# Changing a nanobody against a Spirabiliibacterium STAS domain-containing protein

Target, the STAS domain-containing protein: MDFHWHSATRENGAQLILQGALTRNTLQKLWQARGRLVEDLTQLDIELAYLSVLDSAGFALVCDIIHFYAQKGQVRLHHAPAILRDLAKLYDLDSWLETFIVE

Starting nanobody, numbered sequentially along the chain: QVQLVESGGGLVQAGGSLRLSCAASGRTISTYVMGWFRQAPGKERDIVAAISPSKGRTYYADSVKGRFTISRDNAKNTVYLQMNSLKPEDTAVYYCNAFGIFFRPGEFYDSWGQGTQVTVSS

In silico complex, binder last:
């Protein structure tokens, strides 16, 4: 399964789109780039509608990205899939993760 | 790193029960999500069950819900999978996994055992 991401500058921040299967076997390039995904740190909107597979390692990387950018600006998650919420509960991070989710 | 050793696999008839153990060493498991995964021949490794570090929350794949129970004994640094009402479809190599999320730049920990074979006959 393939994984890709795309970042774009927006009027008031940046967008990060995660697409495909984010797993232990596909996360390496995103991991390496995680501190440099976007230039505008005021607001990061992370689009999750196109994630098809997420395992624990992919989940950990998503959490690391959220944590890193949330220390620098505002982070919002769009279209969070059920698997993300389920993993958050498993890792006892559900209350924290919900603070970033937008309806 | 955490070292994980599974035991308790074997051959069992359908409808039977089996208890897997995962002994951990190197670090305590009290801060890790502990999990059981399985891999049948020609298939990908799939999550079976997992248990949270602090709140005791559990996750079960739909195919095993109601039949399997994950538990941990932090004093013995060990995780268990109680498997009841076993079906031939449960035949797989079962792997123990320890996964920690630490909000530190650049690191998460992911450790796997060697696996133990479970075979369920008709």
């Amino acid at each position: 399964m393939d994984f890709h991401w795309h970042s774009a500058t927006r009027e008031n921040g940046a967008q990060l789109i995660l697409q495909g299967a984010l797993t232990r076997n596909t996360l390496q390039k995103l991991w390496q780039a995680r501190g440099r995904l976007v230039e505008d740190l005021t607001q990061l909107d992370i689009e999750l509608a196109y994630l098809s597979v997420l395992d624990s390692a992919g989940f950990a990387l998503v959490c690391d990205i959220i944590h890193f950018y949330a220390q620098k600006g505002q982070v919002r998650l769009h279209h969070a899939p059920a698997i993300l919420r389920d993993l958050a509960k498993l890792y006892d991070l559900d209350s924290w993760l919900e603070t970033f989710i937008v309806e | 790193q955490v070292q994980l050793v599974e035991s308790g696999g074997g051959l069992v008839q359908a409808g039977g029960s089996l208890r897997l153990s995962c002994a951990a060493s190197g670090r305590t498991i009290s801060t890790y999500v502990m999990g059981w995964f399985r891999q049948a021949p020609g298939k990908e490794r799939d999550i079976v069950a997992a248990i949270s570090p602090s709140k005791g929350r559990t996750y079960y794949a739909d195919s095993v819900k109601g039949r399997f129970t994950i538990s941990r004994d932090n004093a013995k640094n060990t995780v268990y999978l109680q498997m009841n009402s076993l079906k031939p479809e449960d035949t797989a190599v079962y792997y123990c996994n320890a996964f920690g999320i630490f909000f530190r730049p650049g690191e998460f920990y992911d450790s796997w055992g060697q696996g133990t074979q479970v075979t369920v006959s008709s």

All structures and binding outcomes here come from predictions, not measurements.

## D110→W

The change D110→W in the binder's CDR3 decreases predicted affinity, so the starting design remains the reference, the best design so far. D110 forms a salt bridge with target R24, which a neutral tryptophan cannot replace. That loss is a likely cause, although the variant cannot be placed reliably on the target.

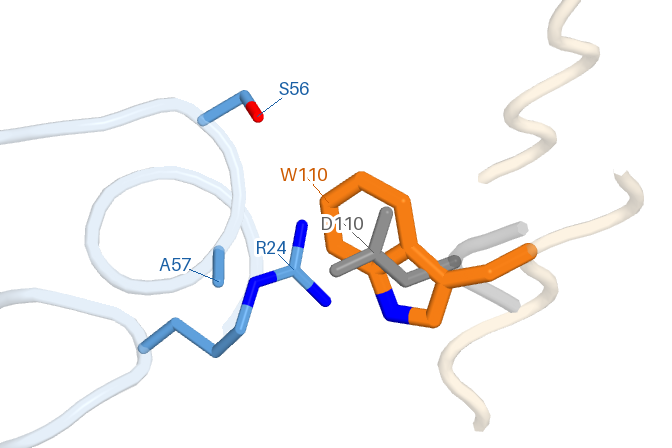
D110→W, with the old side chain in gray, the new one in orange, and target R24, S56 and A57 in blue. Dashes in these pictures mark polar contacts in a single prediction; only those that persist from model to model count as bonds in the text.

## P105→R

With P105→R in CDR3, predicted affinity increases, and this variant becomes the reference. The proline only grazes target R34, and the arginine has no lasting partner. Elsewhere, binder R57 gains a salt bridge with target D92, binder F103 and R104 reach target D64 and H67 respectively, and binder S54 loses a backbone hydrogen bond to D92. The benefit may be indirect, with removal of the rigid proline letting the loop settle differently.

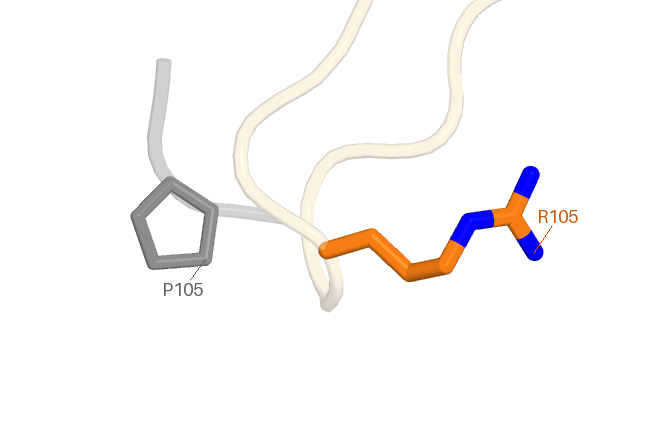
P105→R, with the old binder laid onto the new pose.

## F99→I

Predicted affinity decreases with F99→I in CDR3, and the change is dropped. The phenylalanine lies against target S56, A57, A60 and Y91, whereas isoleucine reaches only S56 and Y91. Binder F108 also loses target W31. Alanines leave room on a helix surface, which a broad ring probably fills better than a shorter, branched side chain.

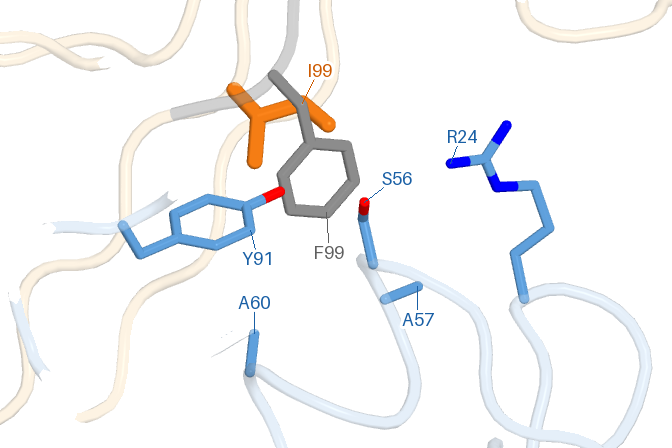
F99→I among target S56, A57, A60 and Y91.

## A50→K, F99→Y and G106→A

Together, A50→K in CDR2 and F99→Y and G106→A in CDR3 leave predicted affinity about level, so the reference stands. Binder position 50 still meets target L90, and 106 stays peripheral. Y99 keeps target S56 and Y91, trading packing against A57 and A60 for a hydrogen bond to the A57 backbone. CDR2 gains hydrogen bonds to target D92, while binder F108 loses target W31. Gains and losses may cancel, but the individual effects cannot be separated.

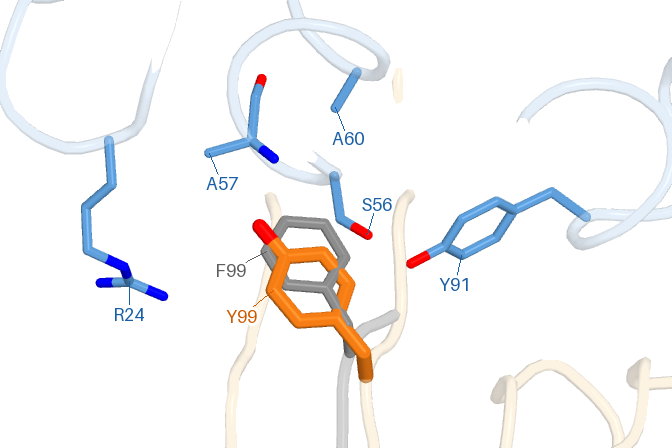
F99→Y beside target S56, A57, A60 and Y91.

## V33→A, P53→A and F108→I

This variant combines V33→A, P53→A and F108→I, one in each CDR, and predicted affinity decreases. None is kept. Binder position 33 retains target Y91 but loses L90, and position 108 retains target A60 but loses W31. Position 53 makes little contact either way. Reduced hydrophobic coverage is a plausible cause, though the salt bridge from binder R57 to target D92 also disappears, and no single change can be blamed.

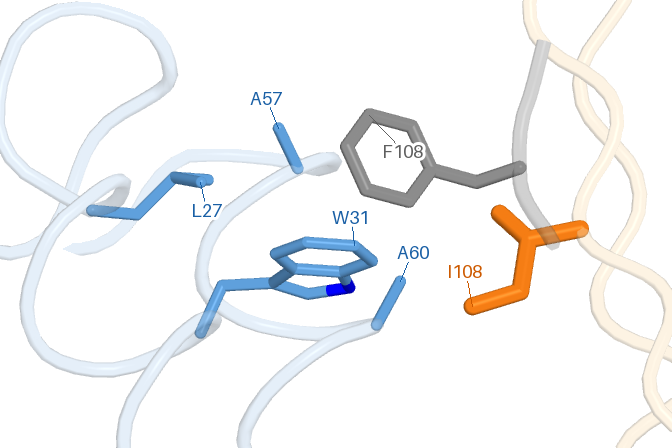
F108→I near target L27, W31, A57 and A60.

## K55→R

Predicted affinity is essentially unchanged by K55→R in CDR2, so lysine stays. The lysine rests against target D92, while the arginine only brushes it. Both are long and positively charged, and this contact seems to matter little.

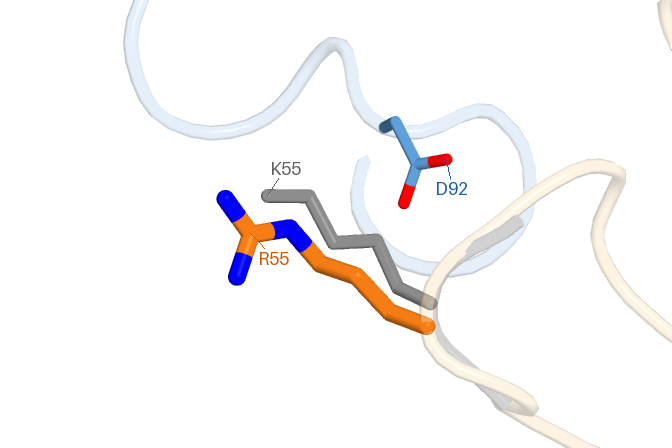
K55→R next to target D92.

## A50→W

Enlarging a CDR2 residue through A50→W decreases predicted affinity, and the reference keeps alanine. Tryptophan preserves the contact with target L90 and adds L87, but binder R57 loses its salt bridge to target D92. The bulky ring may shift the neighbouring loop, costing more than the added packing returns.

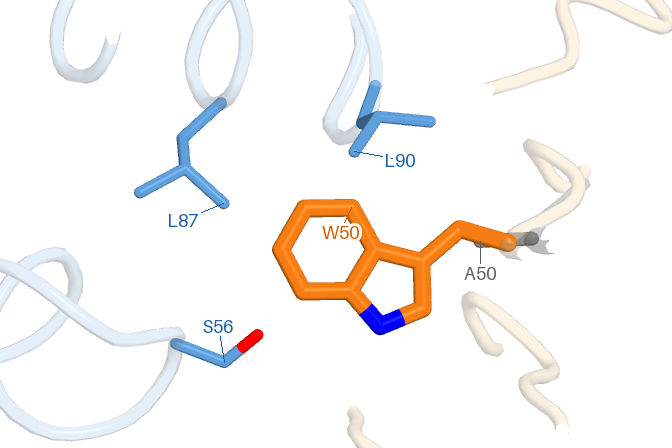
A50→W with target S56, L87 and L90.

## F103→W

When CDR3 carries F103→W, predicted affinity decreases, and the variant is set aside. Phenylalanine contacts target C63, D64, H67, L93 and W96. Tryptophan loses C63 and D64, and binder R104 parts from H67. The larger ring probably cannot sit as closely in this largely hydrophobic patch.

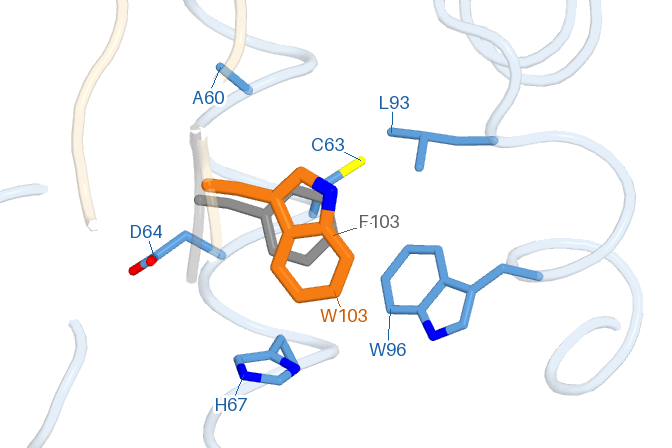
F103→W among target C63, D64, H67, L93 and W96.

## D110→Q

The change D110→Q decreases predicted affinity sharply and is discarded. No reliable bound arrangement emerges, so the new contacts are unknown. Glutamine is polar but lacks the charge that pairs aspartate with target R24. Since two very different neutral replacements both fare worse, the negative charge is probably what counts.

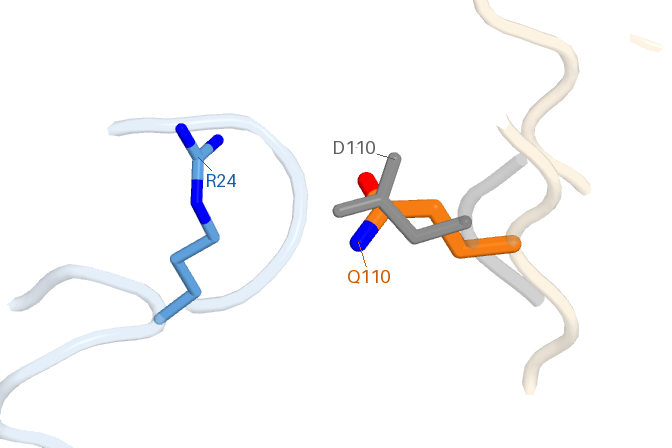
D110→Q beside target R24.

## I101→F

With I101→F in CDR3, predicted affinity holds roughly steady, and isoleucine is retained. The ring keeps target F59, A60 and Y91 and adds C63 and L93, while binder F103 loses target D64. F103 already covers both added residues, which may be why the wider reach brings no clear gain.

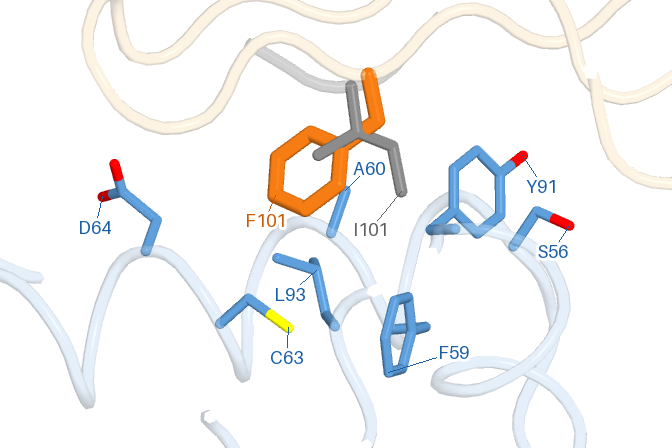
I101→F among target F59, A60, C63, Y91 and L93.

## F102→D, F103→L and F108→Y

The CDR3 changes F102→D, F103→L and F108→Y together increase predicted affinity greatly, making this the new reference. Binder position 102 has no stable target contact before or after. L103 keeps target C63, H67 and W96 but gives up D64 and L93, and Y108 adds target A57 to W31 and A60. Leucine may fit more easily, tyrosine may cover its patch better, or aspartate may suit a position outside the interface. The variant does not show which matters.

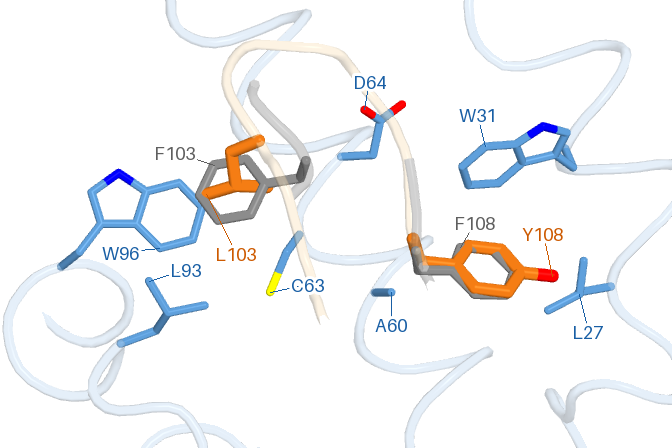
F103→L and F108→Y with target W31, A60, C63 and W96.

## L103→N

A large decrease in predicted affinity follows L103→N, so leucine stays. Leucine nestles against target C63, H67 and W96, whereas the asparagine variant has no dependable bound model. The two side chains are similar in size, which suggests that this site needs hydrophobic character as well as a suitable shape.

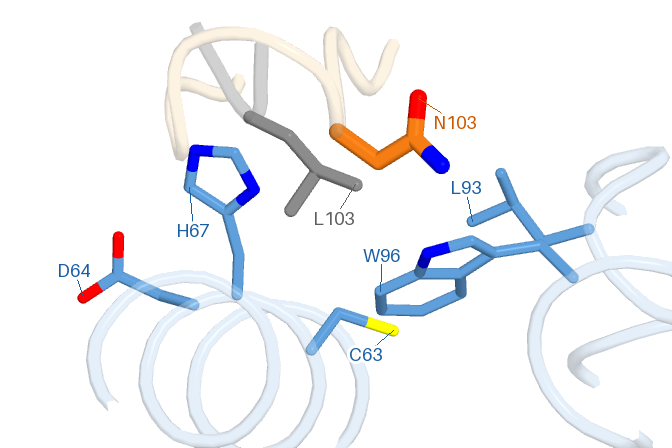
L103→N near target C63, H67, L93 and W96.

## V33→A

On its own, V33→A in CDR1 decreases predicted affinity strongly and is not carried forward. Valine touches target L90 and Y91, but alanine reaches only Y91. New hydrogen bonds from binder S52 and K55 to target D92 do not compensate. With the change now isolated, covering L90 looks like an important role of the valine.

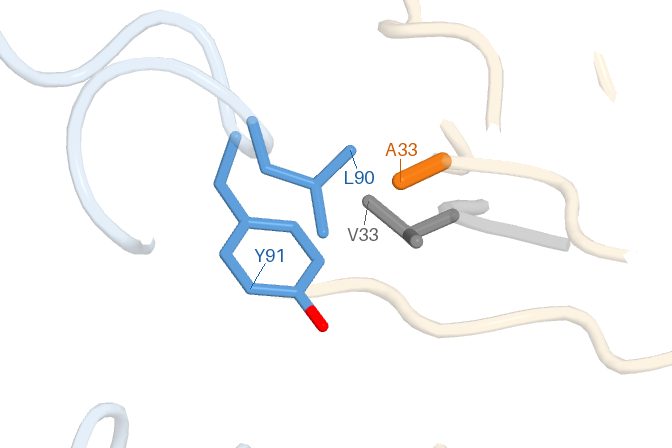
V33→A beside target L90 and Y91.

## G100→E

Predicted affinity increases with G100→E in CDR3, and the variant takes over as the reference. Neither residue holds a persistent target contact, but binder framework residue W112 now lies against target R24. Replacing a flexible glycine may steady the loop, although the contacts do not establish this.

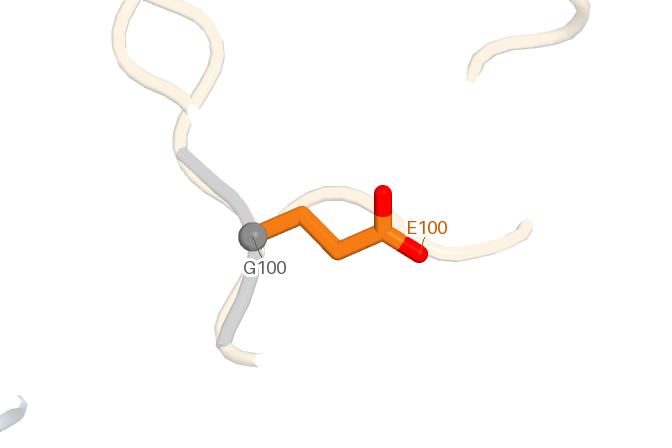
The binder change G100→E.

## D102→N

Removing a charge through D102→N decreases predicted affinity, so aspartate remains. Neither side chain consistently meets the target, and contacts do not explain the result. The charge might act at longer range or through the shape of the loop.

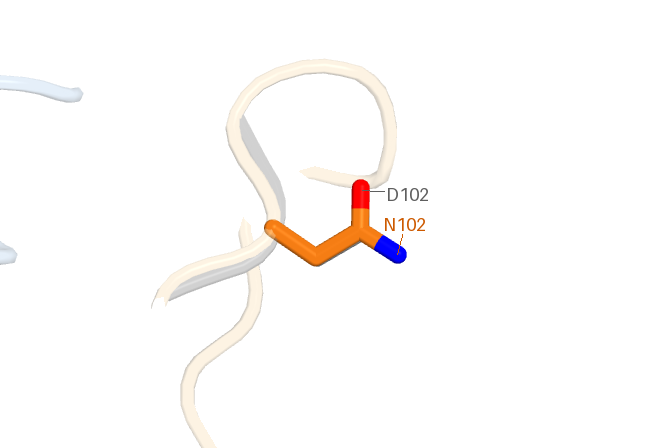
The binder change D102→N.

## K55→R on the current reference

Made in this background, K55→R leaves predicted affinity about the same and is not adopted. This time arginine rests against target D92 and lysine only skims it. The contact pattern reverses while the outcome repeats, which supports a minor role for this contact.

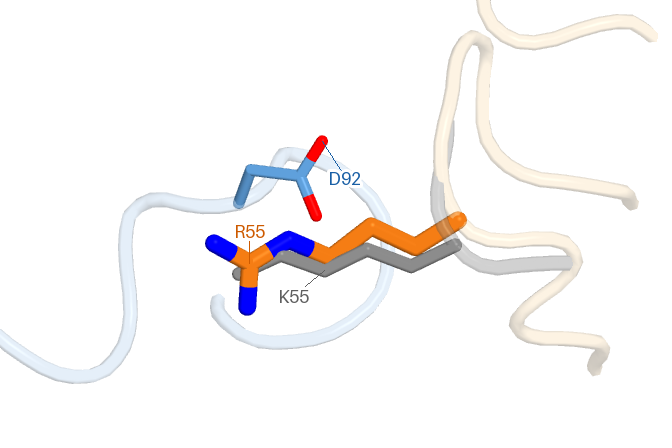
K55→R alongside target D92.

## Y32→F, V33→I and Y108→I

Combining Y32→F and V33→I in CDR1 with Y108→I in CDR3 decreases predicted affinity steeply, and the reference is retained. The variant's placement is too uncertain to read contacts from. In the reference, binder Y32 has no regular partner, V33 meets target L90 and Y91, and Y108 spans target W31, A57 and A60. Both variants with isoleucine at 108 fare worse, hinting that a ring is useful there, but both also alter position 33.

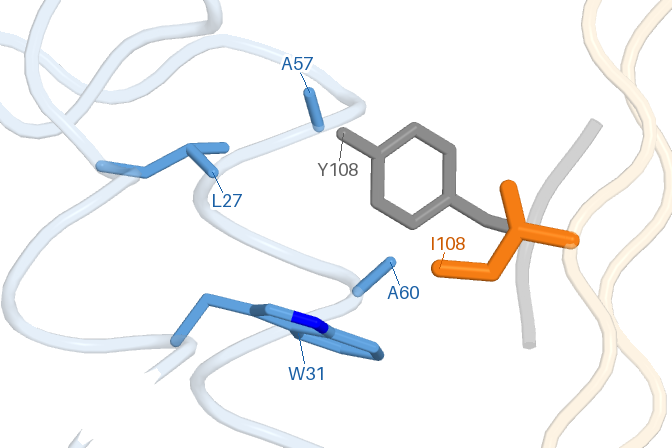
Y108→I near target L27, W31, A57 and A60.

## The final design and what the target favors

The best design is the G100→E variant, which also carries P105→R, F102→D, F103→L and F108→Y. Its predicted affinity is far above that of the start, and its interface is modelled with confidence.

Final sequence: QVQLVESGGGLVQAGGSLRLSCAASGRTISTYVMGWFRQAPGKERDIVAAISPSKGRTYYADSVKGRFTISRDNAKNTVYLQMNSLKPEDTAVYYCNAFEIDLRRGEYYDSWGQGTQVTVSS

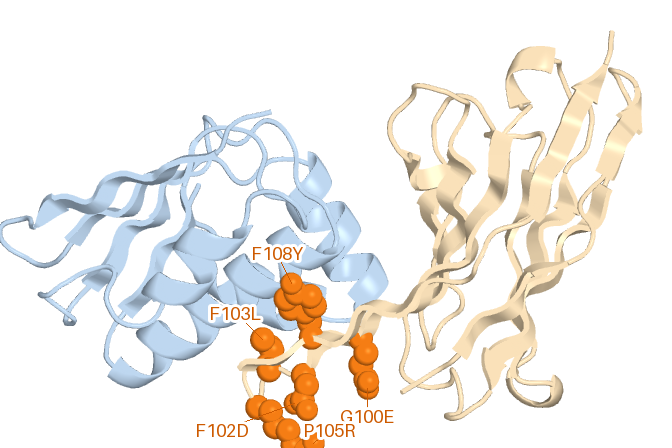
The whole final complex, with the target in pale blue, the binder in pale orange, and side chains that differ from the start as orange spheres.

The predictions favor closely fitted hydrophobic side chains against the target's helices. Binder V33 covers target L90 and Y91, with a small A50 also meeting L90. A ring at binder position 99 spans target S56, A57, A60 and Y91, and isoleucine or phenylalanine at 101 covers target F59. A moderately sized hydrophobic residue at 103 suits target C63, H67, L93 and W96. Less certainly, an aromatic residue at 108 suits target W31.

Around this core, the models favor paired charges: binder D110 with target R24, and binder R57, never itself varied, with target D92 and D94. They also favor binder E100, D102 and R105, despite their lack of steady contacts.

The predictions argue against neutralizing binder position 110 or 102, shrinking 33 or 99, placing tryptophan at 50 or 103, and making 103 polar.